Side-chain recognition between a helical minibinder and a cupredoxin-like protein

The target was an EfeO-type cupredoxin-like domain-containing protein from Gammaproteobacteria, possibly represented here by a single domain.

Target sequence: MRNKELKNKALRKNSKKALPVAALLLLTLPVVAEQKVFELQIKDHLFQPSVLYVPAGEKVKLLVLNQDPSPEEFESFSLNREKVILGKGKATLFVGPLQPGKYQFFGEYNPDSAQGVLIALPEEQWLRYKANHAY

Starting design, an 87-residue minibinder: SEEAIRQVLEAEIARLKRRVPDLTGIHARLEAIAKSGKSLKEKLEEILAILEANAAETLGPDSGFSPEEKHAYARMIKTLRELIAAV

A model of the two together, with the target as the first chain:
Amino acid sequence: MRNKELKNKALRKNSKKALPVAALLLLTLPVVAEQKVFELQIKDHLFQPSVLYVPAGEKVKLLVLNQDPSPEEFESFSLNREKVILGKGKATLFVGPLQPGKYQFFGEYNPDSAQGVLIALPEEQWLRYKANHAY
Amino acid sequence: SEEAIRQVLEAEIARLKRRVPDLTGIHARLEAIAKSGKSLKEKLEEILAILEANAAETLGPDSGFSPEEKHAYARMIKTLRELIAAV
């Protein structure tokens, strides 16, 4: 009786906060998101790949890895993103949800060489792209 | 690291010289500070102060700078503020 009641009281007295917190923690399953991370490398002042395909209509996580000893700045007017990446460093960027289309980006410290385009594909085209590529 | 941040400062000065004509005559002042024996934080703060003091003339509608040149100038100010916060 007392041990059951203490267990229930602890859950209920502190648990109005704990139960909502526990429910929120259980709801973190969507937060253990299987969101694909899209990798973009910088080497020899070039973006690799120079054409990056992503799903339209979804938030996209970009991981920019600078393999060069010199810094670079990822810059895109159409994505409204500017980020300095230290030499041998990395940076995370979030873009979208994007409309289907092409989004130019470049390296502001080496603009003549560091050029690329992000292509946001509508869902059906994205699924076909994934089926045909190693994404 | 301070060396990584110093490299960004050097790249930013190079970018400014490439993107923004020296109509207000500040490029030599920025280079002199960058080459000085001052600490990295002092260099960043002094260069930022010069850019901010010159901003009304450069970013103003009568400046003679294009929108792209103004953007590059304003972008450098933002980057230096971020570097200072990191030092």

All structures and binding changes described here were predicted by computation, and none was observed experimentally.

The starting design met the target with its first and fourth helices. On helix 1, A4, Q7, V8 and A11 lay against a largely nonpolar surface formed by the target's L86, P71, V84 and Y109. The binder's E12 hydrogen-bonded to Y109, while R15, R18 and R19 gathered around the target's E108. On helix 4, H71 hydrogen-bonded to the target's E82, and R75 formed salt bridges with both E73 and E82. Each variant was made from the running best, initially this design, and compared with it. Mutations always name binder residues.

1. R15→H replaced a helix 1 arginine that rested against the target's E108. The variant was less likely to bind, by the model, and could not be placed on the target with confidence. Histidine is shorter than arginine and mostly uncharged, so it probably served this acidic region less well.

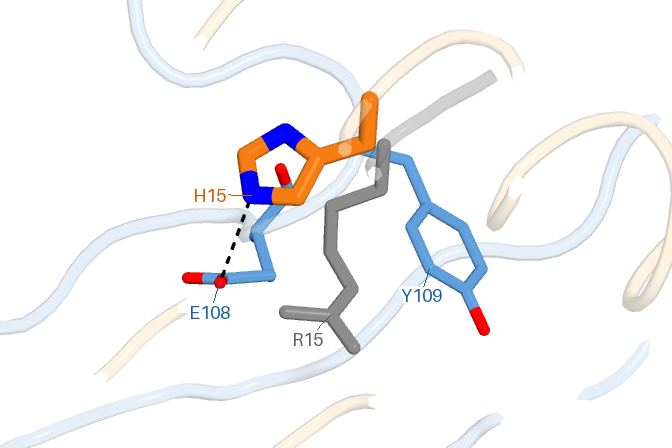
R15→H is shown with the target's E108 and Y109, the old side chain in gray, the new one in orange and target residues in blue. These views use one predicted model apiece and draw its polar contacts as dashes; the text goes by what most predictions agree on, which may be fewer bonds.

2. K43→A removed a helix 3 lysine that had no lasting contact with the target. Predicted binding was essentially unchanged, and the starting design remained the running best. The alanine made no regular contact either, as suited a position away from the interface.

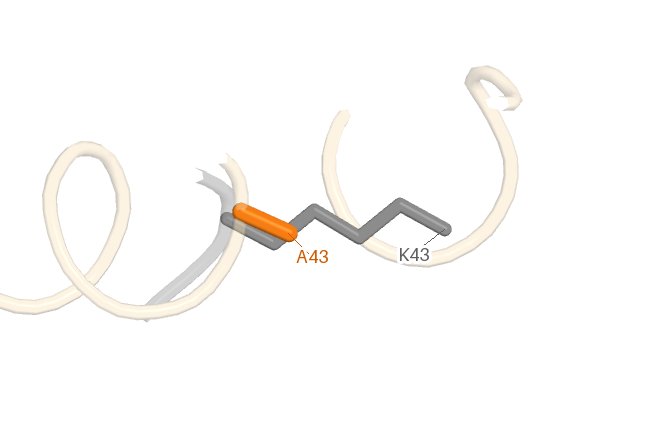
K43→A is shown with no target residue near enough to draw.

3. A11→V enlarged a helix 1 residue that lay against the target's Y109. The mutation was predicted to diminish binding greatly, and no reliable binding arrangement emerged. A likely explanation was that alanine's methyl group let the helix approach the aromatic ring closely, leaving little room for anything larger.

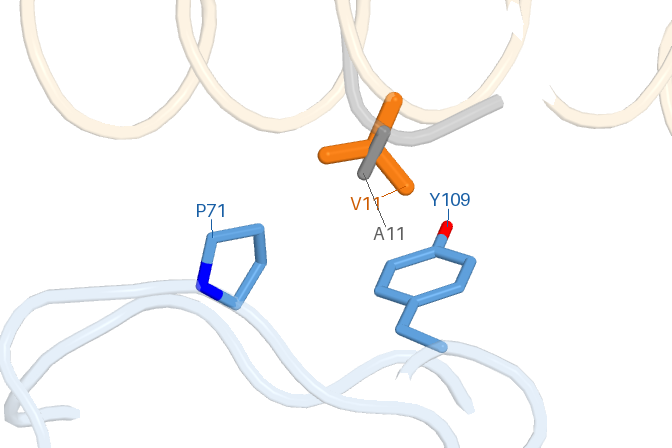
A11→V is shown beside the target's P71 and Y109.

4. T79→I + A86→M changed a helix 4 threonine that only grazed the target's V84 and an alanine, on the same helix, with no regular target contact. By the model, this variant was more likely to bind, and it became the running best. I79 now sat against V84, and M86 brushed the target's L86. Both added nonpolar contact, which plausibly helped, but their contributions could not be separated.

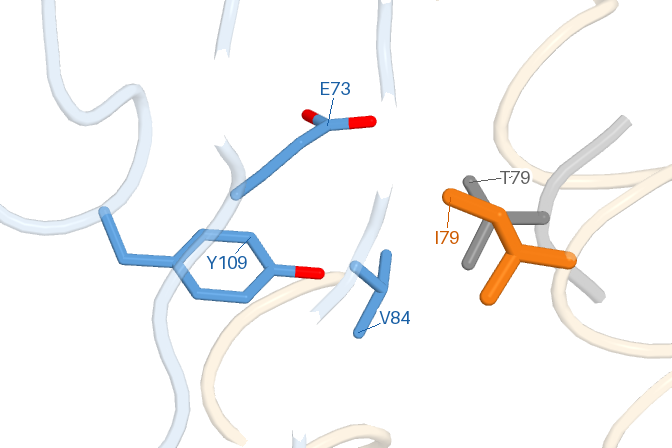
T79→I is shown with the target's E73, V84 and Y109.

5. L30→I exchanged a helix 2 leucine, which did not engage the target, for its isomer. A boost in binding was predicted, and the mutation was carried forward. The isoleucine also stayed out of the interface, so target contacts did not explain the gain. A change in the binder's internal packing was one possibility.

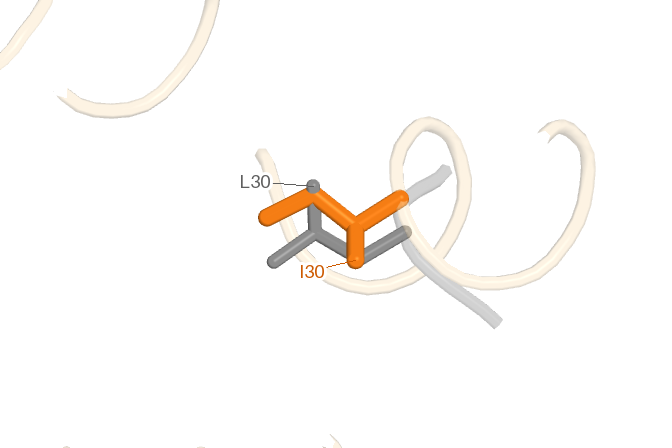
L30→I is shown without target residues, none being close enough.

6. I79→V trimmed one carbon from the side chain lying against the target's V84. This was predicted to boost binding, and the running best now carried I30, V79 and M86. Valine kept the contact with V84. Having roughly the shape of the original threonine without its hydroxyl, it may have supplied a nonpolar surface that fitted more comfortably than isoleucine's.

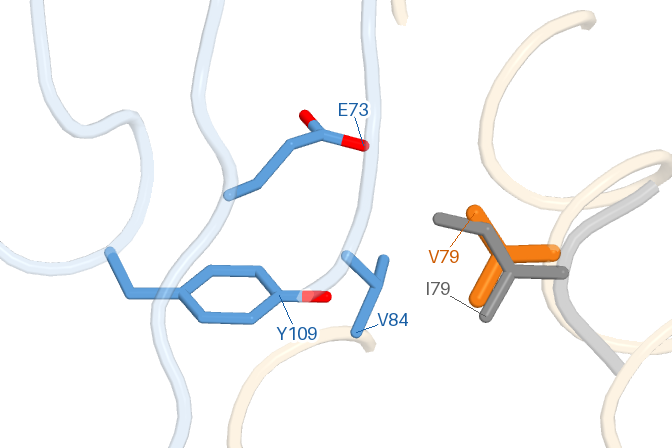
I79→V is shown among the target's E73, V84 and Y109.

7. E12→R + R19→L altered two charges on helix 1. E12 had leaned on and hydrogen-bonded to the target's Y109, close to the like-charged E73, and R19 had formed a salt bridge with E108. The pair made binding far less likely, by the model, and was not kept. The complex had no dependable geometry. Leucine could not preserve the salt bridge, and arginine may have disturbed the fit at Y109, but either mutation could have been responsible.

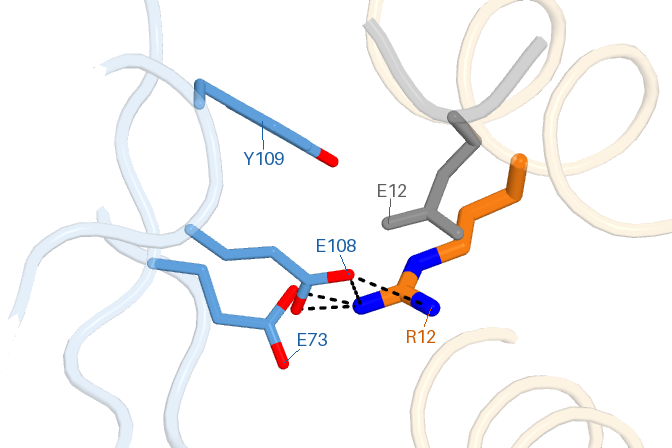
E12→R is shown with the target's E73, E108 and Y109.

8. E12→Q neutralized the same glutamate, between the target's Y109 and E73, while preserving its size. Predicted binding was sharply diminished. Yet Q12 hydrogen-bonded to both residues, and the binder's R15 gained a salt bridge with E108, so the contacts did not account for the loss. Perhaps the carboxylate was a better partner for the tyrosine hydroxyl, or helped organize the binder's nearby arginines.

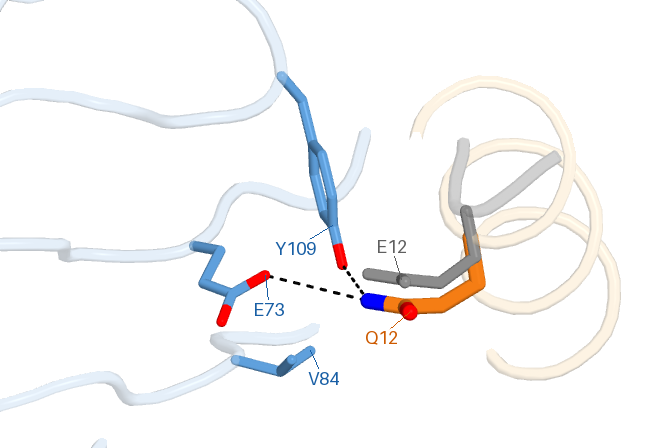
E12→Q is shown near the target's E73, V84 and Y109.

9. V8→I + R15→E lengthened a valine nestled against the target's P71 and V84 and reversed the charge at position 15. In the running best, R15 formed a salt bridge with the target's E73 as well as touching E108. The variant was much less likely to bind, by the model, and its position on the target was uncertain. A glutamate between two target acids would be expected to repel them, although crowding by isoleucine could also have contributed.

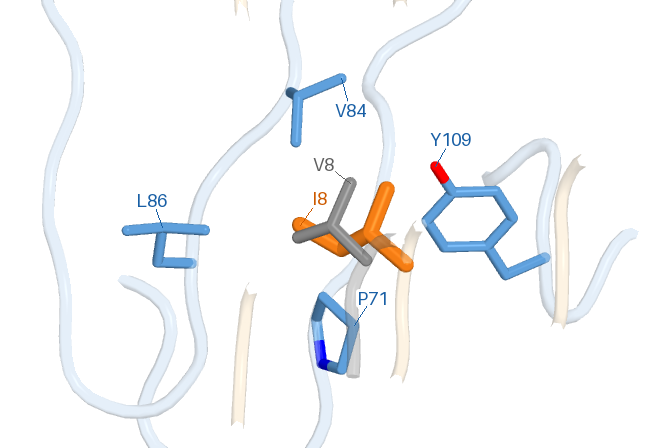
V8→I is shown with the target's P71, V84, L86 and Y109.

10. A11→M put a long, flexible side chain where alanine met the target's Y109. The model predicted a large drop in binding. Methionine still touched Y109, but contacts shifted elsewhere. The binder's R15 traded the target's E73 for E108, H71 and R75 lost their hydrogen bonds to the target's E82, and the binder's own E82 paired with the target's K83. The extra bulk apparently displaced the binder, consistent with the space limit suggested by valine.

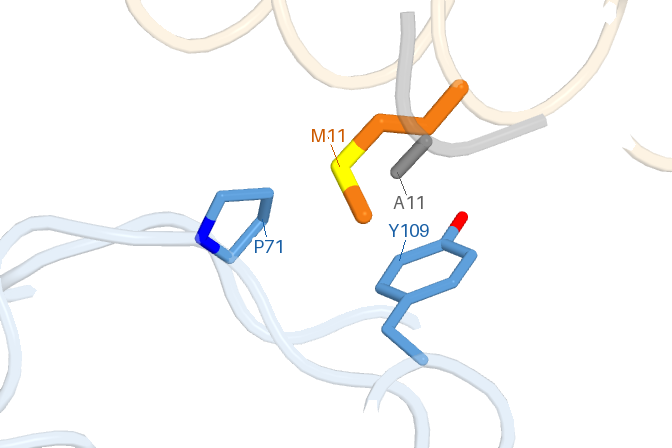
A11→M is shown beside the target's P71 and Y109.

11. G25→E + R75→S changed a loop glycine outside the interface and an arginine on helix 4. R75 had formed a salt bridge with the target's E73, lain along E82 and hydrogen-bonded to its backbone. Together the mutations were predicted to diminish binding. E25 stayed clear of the target, while S75 hydrogen-bonded to E82 but lost E73. New contacts from the binder's R15, R18 and H71 to the target's E108, P111 and E75, respectively, did not compensate. The missing salt bridge was a plausible cause, though the loop mutation could not be excluded.

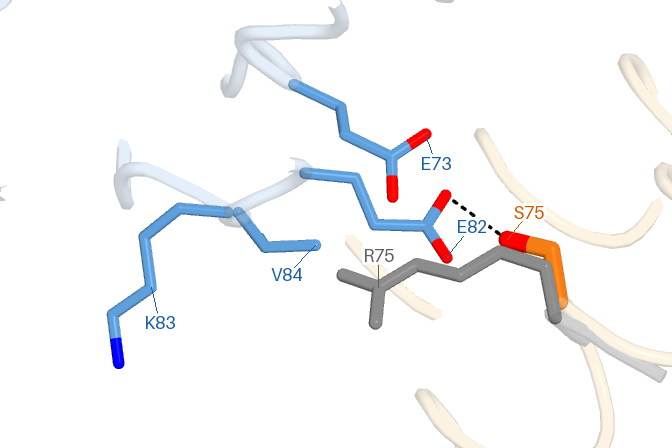
R75→S is shown with the target's E73, E82, K83 and V84.

12. A11→Y + R15→K introduced an aromatic ring at the contact with the target's Y109 and replaced the arginine touching E73 and E108. By the model, binding became far less likely. Y11 reached both P71 and Y109, and K15 retained the E73 salt bridge and the E108 contact. The other substitutions at position 11 made bulk the likelier cause, although lysine was never tested alone.

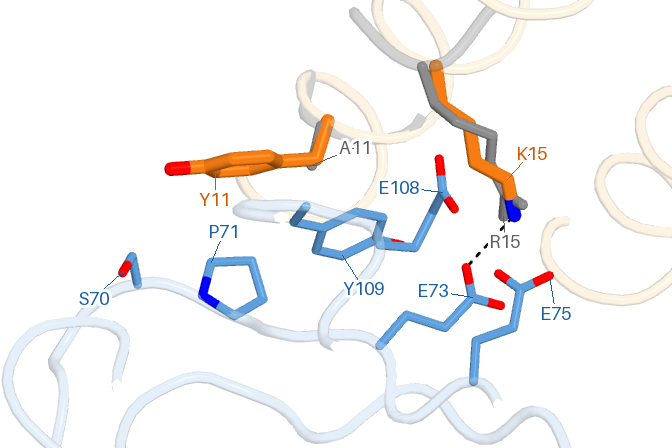
A11→Y + R15→K is shown with target residues including P71, E73, E108 and Y109.

13. A4→L enlarged the residue near the start of helix 1 that touched the target's L86. The variant was about as likely to bind as the running best, by the model, and was not adopted. Leucine contacted both L86 and G87. This edge of the interface seemed to have spare room, with little to gain from filling it.

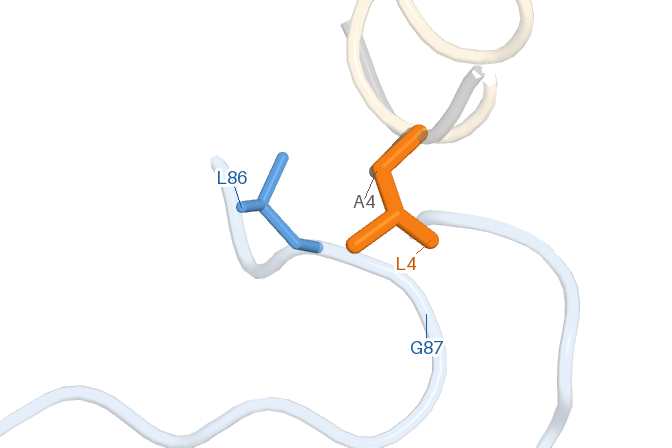
A4→L is shown with the target's L86 and G87.

14. R75→E reversed the charge of the residue spanning the target's E73 and E82. Binding was predicted to diminish steeply. The new glutamate still lay against E82, but now brought its negative charge close to both acids. Repulsion in place of attraction was the probable cause, and a new salt bridge from the binder's R15 to the target's E75 did not offset it.

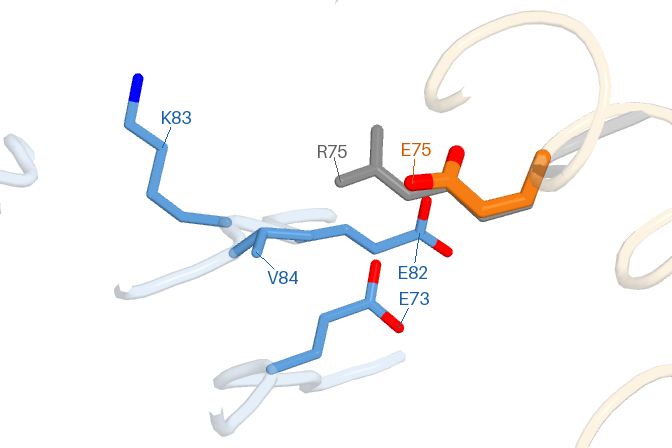
R75→E is shown among the target's E73, E82, K83 and V84.

15. V8→G + R75→K removed the side chain touching the target's P71 and V84 and substituted lysine for the arginine at E73 and E82. The model found this variant much less likely to bind and settled on no convincing complex. Glycine gives up nonpolar contact and destabilizes helices, while lysine keeps arginine's charge but offers fewer hydrogen bonds. Either change might have mattered.

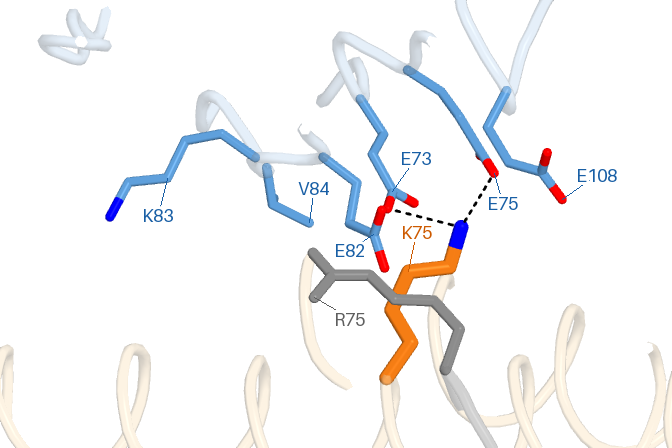
R75→K is shown with target residues including E73, E75, E82 and E108.

16. R75→W placed a large, neutral ring where arginine engaged the target's E73 and E82. This was predicted to diminish binding severely. Tryptophan lay against both glutamates and hydrogen-bonded to E73, but the salt bridge and the bond to E82's backbone were gone. Bulk and a hydrogen bond appeared unable to replace arginine's charged guanidinium group.

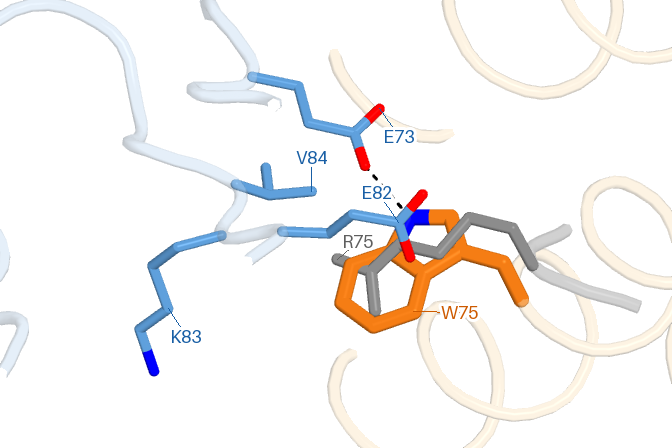
R75→W is shown with the target's E73, E82, K83 and V84.

17. Q7→V shortened a helix 1 glutamine that rested on the target's P71. By the model, the variant was far less likely to bind, and its docking was unresolved. Valine may have lacked the reach to cover the proline, and its branching close to the backbone also suits a helix less well.

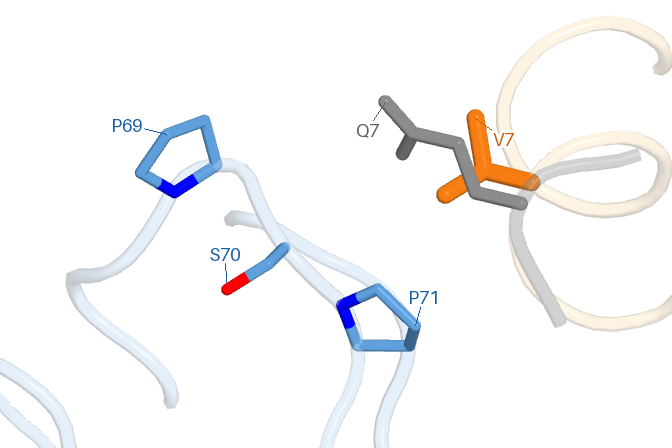
Q7→V is shown near the target's P69, S70 and P71.

The best design overall was variant 6, which differed from the start by L30→I + T79→V + A86→M. It had a confidently modelled interface and was far more likely to bind than the starting design, by the model.

Final design: SEEAIRQVLEAEIARLKRRVPDLTGIHARIEAIAKSGKSLKEKLEEILAILEANAAETLGPDSGFSPEEKHAYARMIKVLRELIAMV

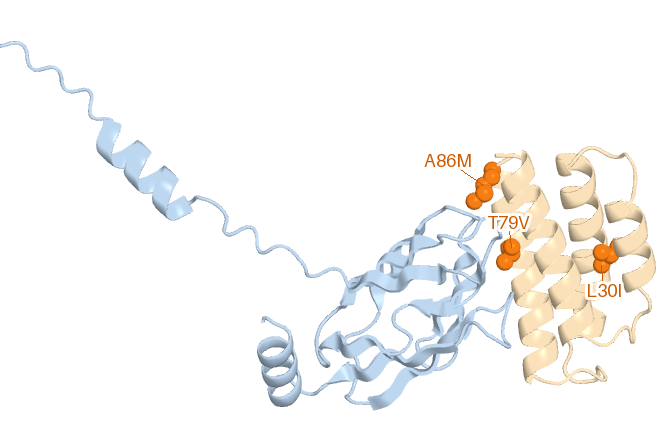
The final complex is shown with the target in pale blue, the binder in pale orange and side chains that differ from the start as orange spheres.

Against this target, the predictions favored a close nonpolar fit bordered by arginines. On the binder, that meant a small alanine at 11 against the target's Y109, glutamine at 7 on P71, and valine at 79 on V84. Valine at 8 also belonged to this patch, though it was only changed alongside other residues. Position 4 accepted alanine or leucine, and isoleucine was preferred at 30, outside the interface.

For the target's acidic E73, E82 and E108, the predictions favored arginine at binder positions 15 and 75, accompanied by R18, R19 and H71, whose individual contributions were not isolated. Glutamate was preferred at 12, beside the target's Y109, despite the nearby like charge. The changes to avoid, by the model, were enlarging A11, shortening Q7 to valine, neutralizing E12 and removing the positive charge at 15 or 75, even when the replacement made new contacts.